The target was a 14-3-3 domain-containing protein from a bony vertebrate, a member of a family of helical adaptors known for recognizing phosphorylated partners. The site was a largely helical surface, rich in aromatic and aliphatic side chains, with a short polar loop at one edge.

The target sequence was: MEKTKTELRDNCNDVLSLLEKFFIPNASQEESKVFYLKMKGDYYCYLTEVTAGDDKKGIMDQSQQAYQEAFEISKKEMQPTYPIRLGLALNFSVFY

The binder, a nanobody, started as: EVQLVESGGGLVQAGGSLRLSCVASGIGANLEIAAWYRQPPGNERDWVATIFREDINYADSVKGRFTVSRDNAKNTLYLQMNSLEPEDTATYYCWDLLRIIWGQGTLVTVSS

Residues are numbered sequentially along each chain rather than by an antibody scheme. Every structure and effect described here was predicted by a model, and no binding was measured. Each variant was compared with the parent, meaning the best design up to that point.

The first variant changed the binder's tryptophan 95 to glutamine, in CDR3. The starting design could not be placed on the target with confidence, so the tryptophan had no assignable contacts. Predicted affinity was essentially unchanged. The variant was just as poorly placed, and the substitution was set aside.

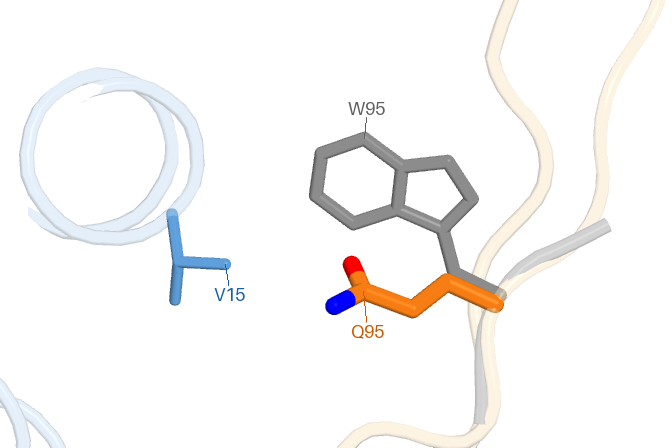
Tryptophan 95 to glutamine near target Val15, with the old side chain in gray, the new one in orange and target residues in blue. Here and below, any dashes link polar atoms that lie close in one sampled model; the text goes by what most predictions agree on, which may be fewer bonds.

In CDR2, aspartate 55 to tyrosine exchanged a small acid, also without known partners, for an aromatic ring. Predicted affinity stayed about level. No reliable binding mode emerged, and the aspartate remained.

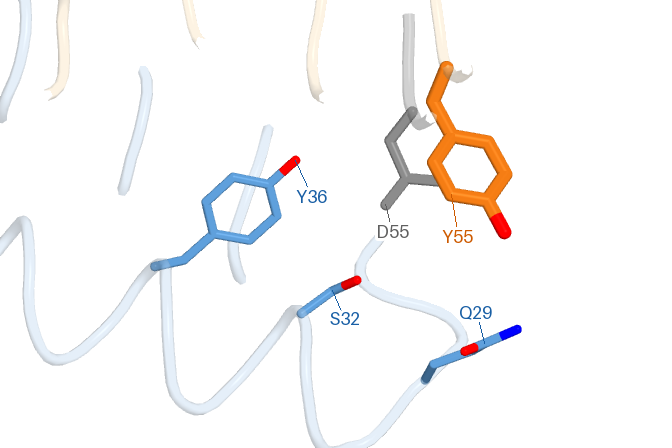
Aspartate 55 to tyrosine, with target Gln29, Ser32 and Tyr36.

Two residues along, asparagine 57 to histidine replaced an amide whose contacts were likewise undefined. This made no appreciable difference to predicted affinity. With the complex still uncertain, it said little about what the position preferred.

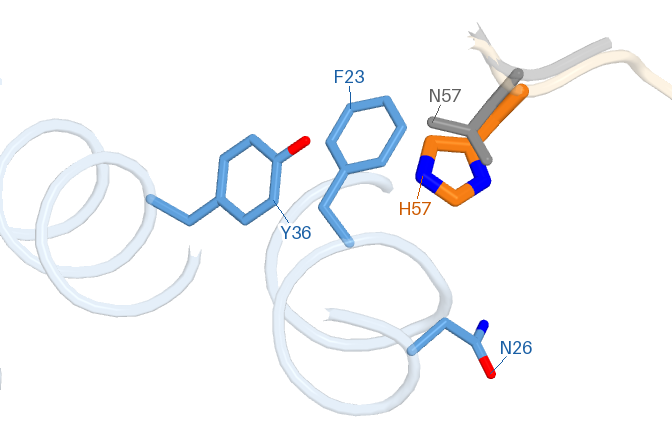
Asparagine 57 to histidine, with target Phe23, Asn26 and Tyr36.

Leucine 97 to arginine put a positive charge in CDR3, where the leucine had no established contacts. Predicted affinity decreased, and the leucine stayed. Neither design docked convincingly, so no particular interaction could be blamed.

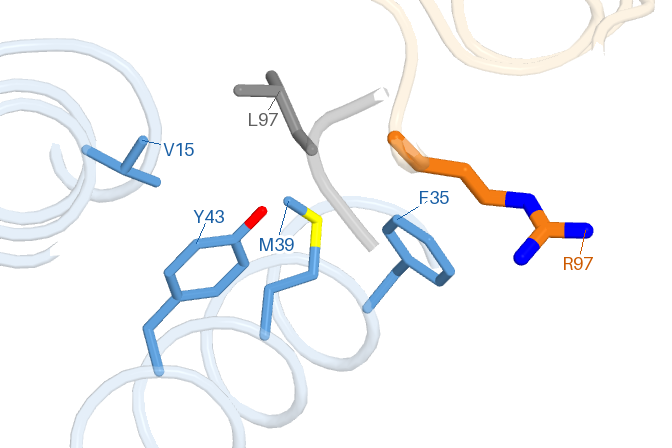
Leucine 97 to arginine, with target Val15, Phe35, Met39 and Tyr43.

Back in CDR2, phenylalanine 52 to isoleucine traded a ring with no defined partners for a branched aliphatic chain. Predicted affinity held steady. The nanobody still had no settled orientation, and the parent was retained.

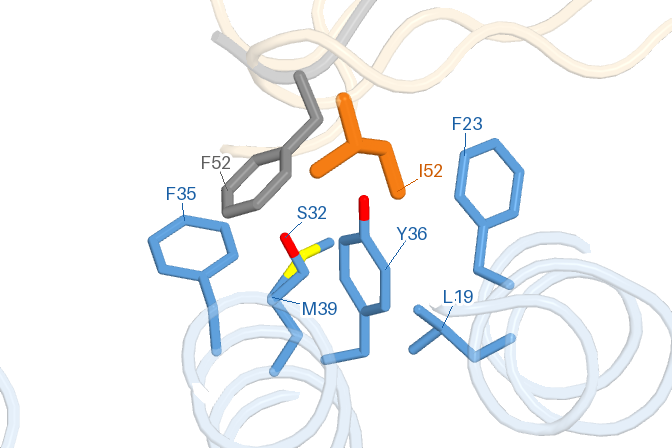
Phenylalanine 52 to isoleucine, with target Leu19, Phe23, Ser32, Phe35, Tyr36 and Met39.

At the same unplaced residue, phenylalanine 52 to tyrosine added just a hydroxyl. Predicted affinity increased greatly, and this variant became the parent. The complex was now well defined, with Tyr52 lying against the target's Phe23, Ser32, Phe35 and Tyr36. A ring plausibly suited this aromatic patch, but the hydroxyl had no identified hydrogen bond, so the contacts did not explain its advantage over phenylalanine.

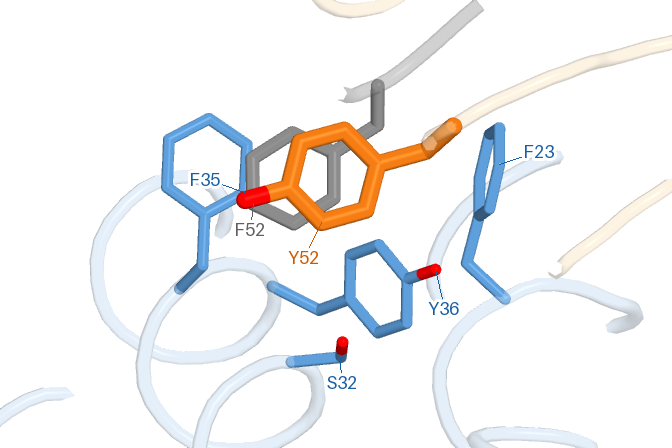
Phenylalanine 52 to tyrosine, with target Phe23, Ser32, Phe35 and Tyr36.

Next came arginine 53 to lysine, at a CDR2 residue that only grazed the target's Glu31. There was no real change in predicted affinity, and arginine was kept. The lysine brushed Glu31 and Ser32, suggesting that either long, positive side chain could serve here.

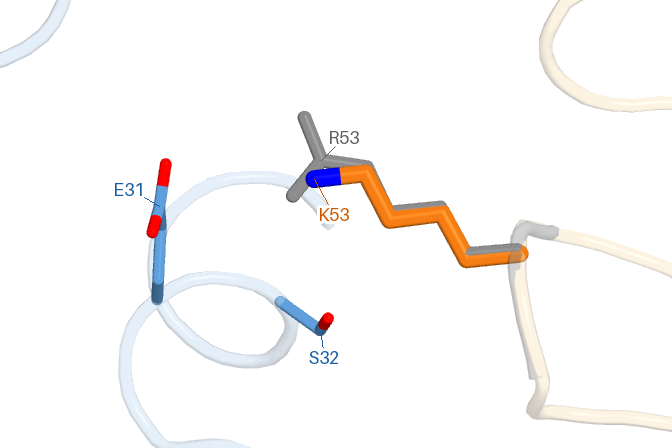
Arginine 53 to lysine, with target Glu31 and Ser32.

Isoleucine 100 to arginine altered a CDR3 residue that rested on the target's Asn11 and Tyr43. Predicted affinity increased, and the substitution was carried forward. Arg100 lay against target Tyr43 and Tyr46, where its length and flat, charged tip probably suited the rings.

The rest of the interface also adjusted. The binder's Arg53 formed a salt bridge with Glu31, and its Asn57 met Phe23, while its Ile33 left Phe23 and Tyr36 and its Thr50 left Leu18. The gain may therefore not have been purely local.

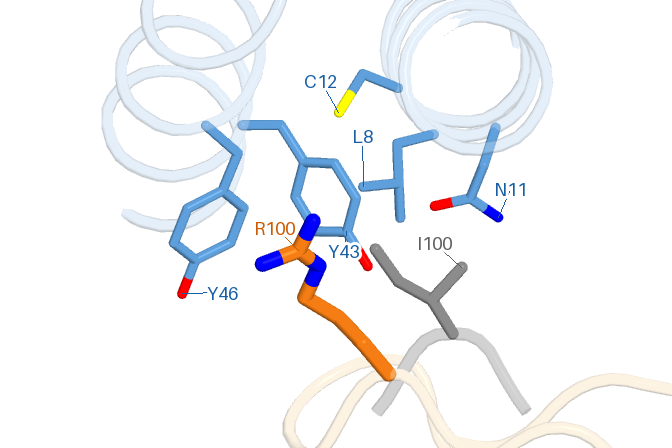
Isoleucine 100 to arginine, with target Leu8, Asn11, Cys12, Tyr43 and Tyr46.

In this parent, arginine 53 to asparagine shortened and neutralized the side chain paired with target Glu31. The result was a decrease in predicted affinity, so arginine stayed. Asn53 made no lasting contact, and its neighbors shifted: binder Glu54 lost a hydrogen bond to Ser28, Asp55 stopped packing against Tyr36, and Asn57 left Phe22. New contacts from binder Trp47 to Phe23 and Asp55 to Ser32 apparently did not compensate.

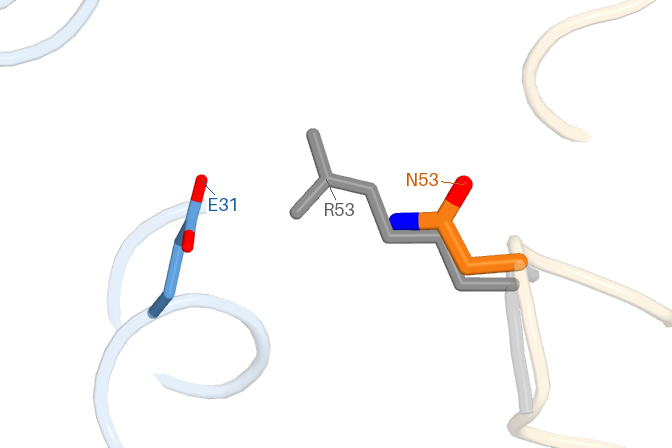
Arginine 53 to asparagine, with target Glu31.

Leucine 97 to tyrosine enlarged a residue whose contact was a backbone hydrogen bond to the target's Tyr43. Predicted affinity increased, making this the new parent. Tyr97 preserved that bond and packed against target Val15, Phe23 and Met39, probably filling hydrophobic space that leucine had left open. Elsewhere, binder Ile33 regained Tyr36 and binder Leu98 lost Met39.

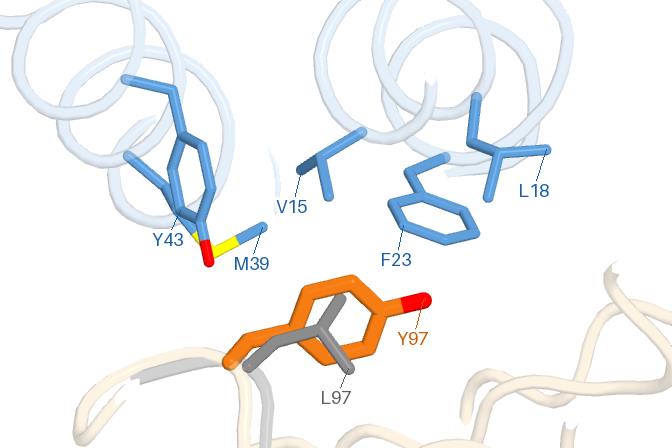
Leucine 97 to tyrosine, with target Val15, Leu18, Phe23, Met39 and Tyr43.

Tyrosine 97 to valine then put a small, branched side chain in place of the ring touching Val15, Phe23 and Met39. Predicted affinity decreased sharply, and the variant was dropped. The model could no longer position the nanobody reliably. Valine was presumably too short to span these residues, however hydrophobic it was.

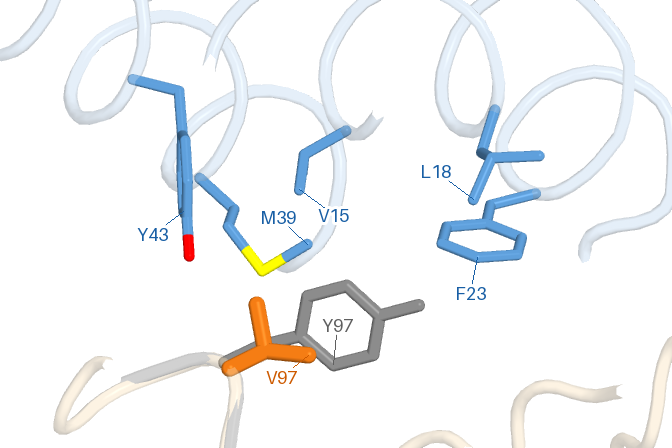
Tyrosine 97 to valine, overlaid on the parent complex, with target Val15, Leu18, Phe23, Met39 and Tyr43.

Tyrosine 52 to phenylalanine restored the original residue at a position now touching target Ser32, Phe35 and Tyr36. Predicted affinity was about the same, and the parent kept its tyrosine. Phenylalanine made the same contacts. With Tyr97 and Arg100 present, the ring seemed sufficient, so the hydroxyl's earlier benefit apparently depended on the surrounding sequence.

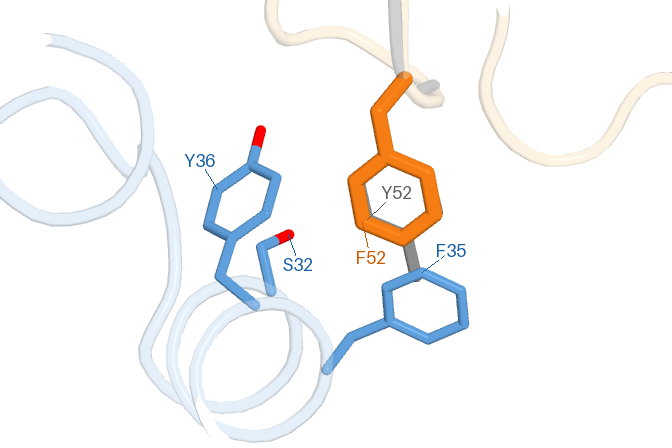
Tyrosine 52 to phenylalanine, with target Ser32, Phe35 and Tyr36.

Asparagine 57 to aspartate charged a side chain that lay against target Phe22 and Phe23 and hydrogen-bonded to Asn26. A large decrease in predicted affinity followed, and asparagine was retained. The variant had no dependable binding mode. A carboxylate was probably costly to bury beside two phenylalanines, and it could not donate a hydrogen bond as the amide could.

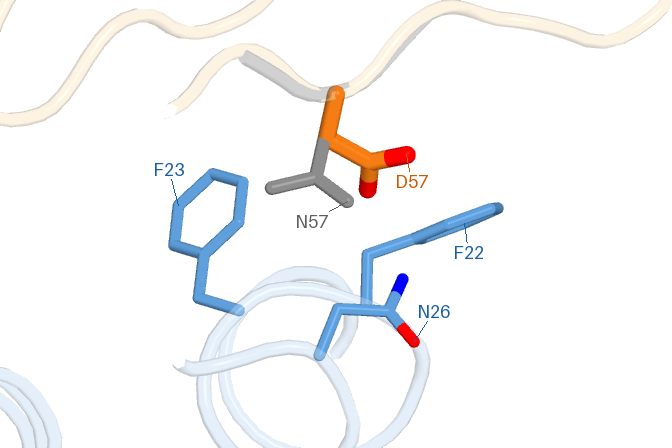
Asparagine 57 to aspartate, overlaid on the parent complex, with target Phe22, Phe23 and Asn26.

Glutamate 54 to alanine truncated a CDR2 side chain that hydrogen-bonded to Ser28 and Gln29 in the target's loop. Predicted affinity hardly moved, and the parent stood. Ala54 had no persistent contact, suggesting that those bonds contributed little, perhaps because water could readily replace them.

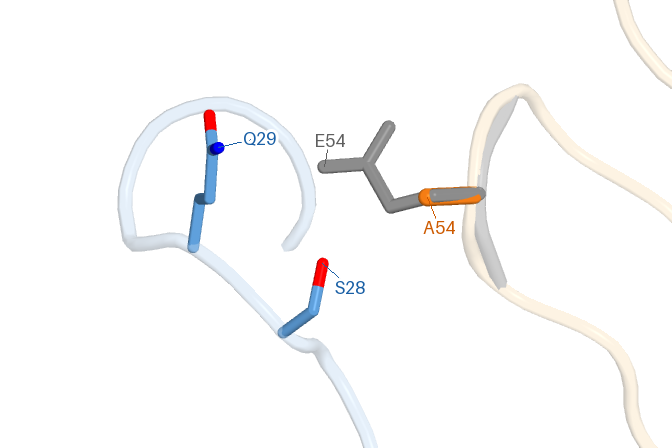
Glutamate 54 to alanine, with target Ser28 and Gln29.

Tyrosine 97 to arginine placed a long, charged side chain where the ring met target Val15, Phe23 and Met39. Predicted affinity decreased steeply, the complex became uncertain, and tyrosine stayed. Arginine had also fared worse than leucine here, consistent with a nonpolar pocket that disfavored charge.

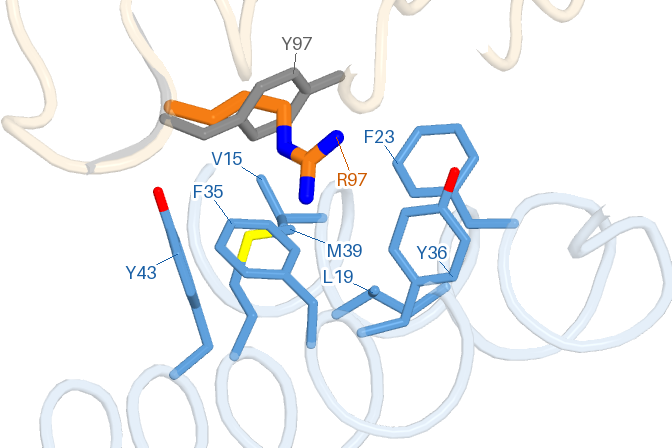
Tyrosine 97 to arginine, overlaid on the parent complex, with target Val15, Leu19, Phe23, Phe35, Tyr36, Met39 and Tyr43.

Arginine 53 to alanine cut back a residue that, in this parent, once again only skimmed target Glu31. Predicted affinity showed a large decrease, and the variant, which could not be placed reliably, was discarded. So light a contact did not explain the loss. Since lysine had been tolerated and asparagine had not, a long positive side chain may have provided electrostatic attraction or supported the shape of CDR2.

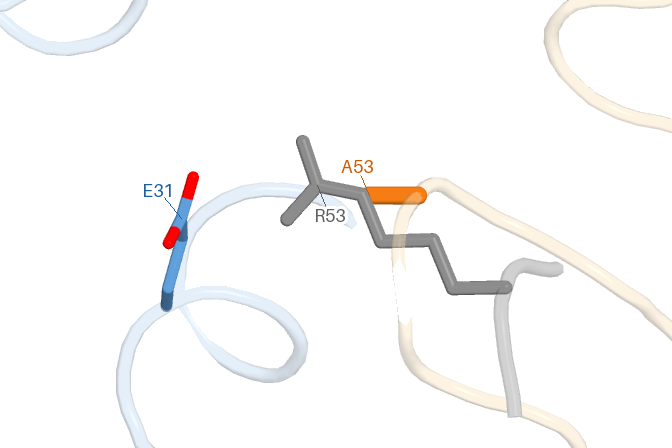
Arginine 53 to alanine, with target Glu31.

The best design carried three substitutions: phenylalanine 52 to tyrosine, leucine 97 to tyrosine and isoleucine 100 to arginine. Its predicted affinity was far higher than that of the starting nanobody, and its interface was modelled with confidence.

Its sequence was: EVQLVESGGGLVQAGGSLRLSCVASGIGANLEIAAWYRQPPGNERDWVATIYREDINYADSVKGRFTVSRDNAKNTLYLQMNSLEPEDTATYYCWDYLRRIWGQGTLVTVSS

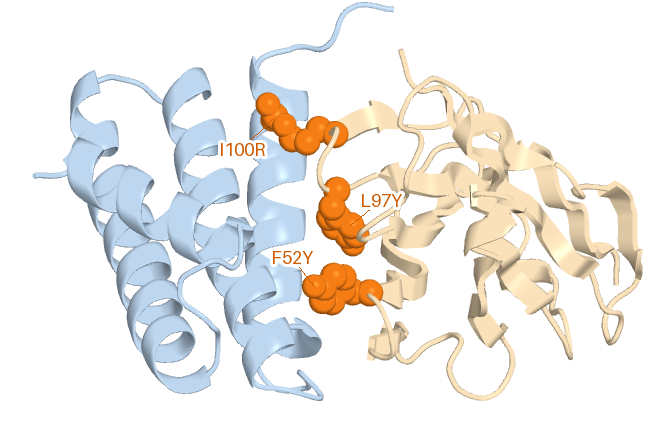
The final complex, with the target in pale blue, the binder in pale orange and the substituted side chains as orange spheres.

Overall, the predictions favored aromatic rings on this target's hydrophobic face: tyrosine at binder position 97 against Val15, Phe23 and Met39, and tyrosine or, in the final context, phenylalanine at 52 against Ser32, Phe35 and Tyr36. They also favored arginine at 100 beside Tyr43 and Tyr46, neutral asparagine at 57 beside Phe22, Phe23 and Asn26, and a long positive side chain at 53 near Glu31.

The binder's Glu32, Ile33, Tyr37, Trp47, Thr50, Asp55, Trp95 and Leu98 completed the modelled interface, although none was varied in a well-defined complex, and the hydrogen bonds of its Glu54 appeared dispensable. The predictions argued against a small or positively charged residue at 97, an acid at 57, and a short, neutral side chain at 53.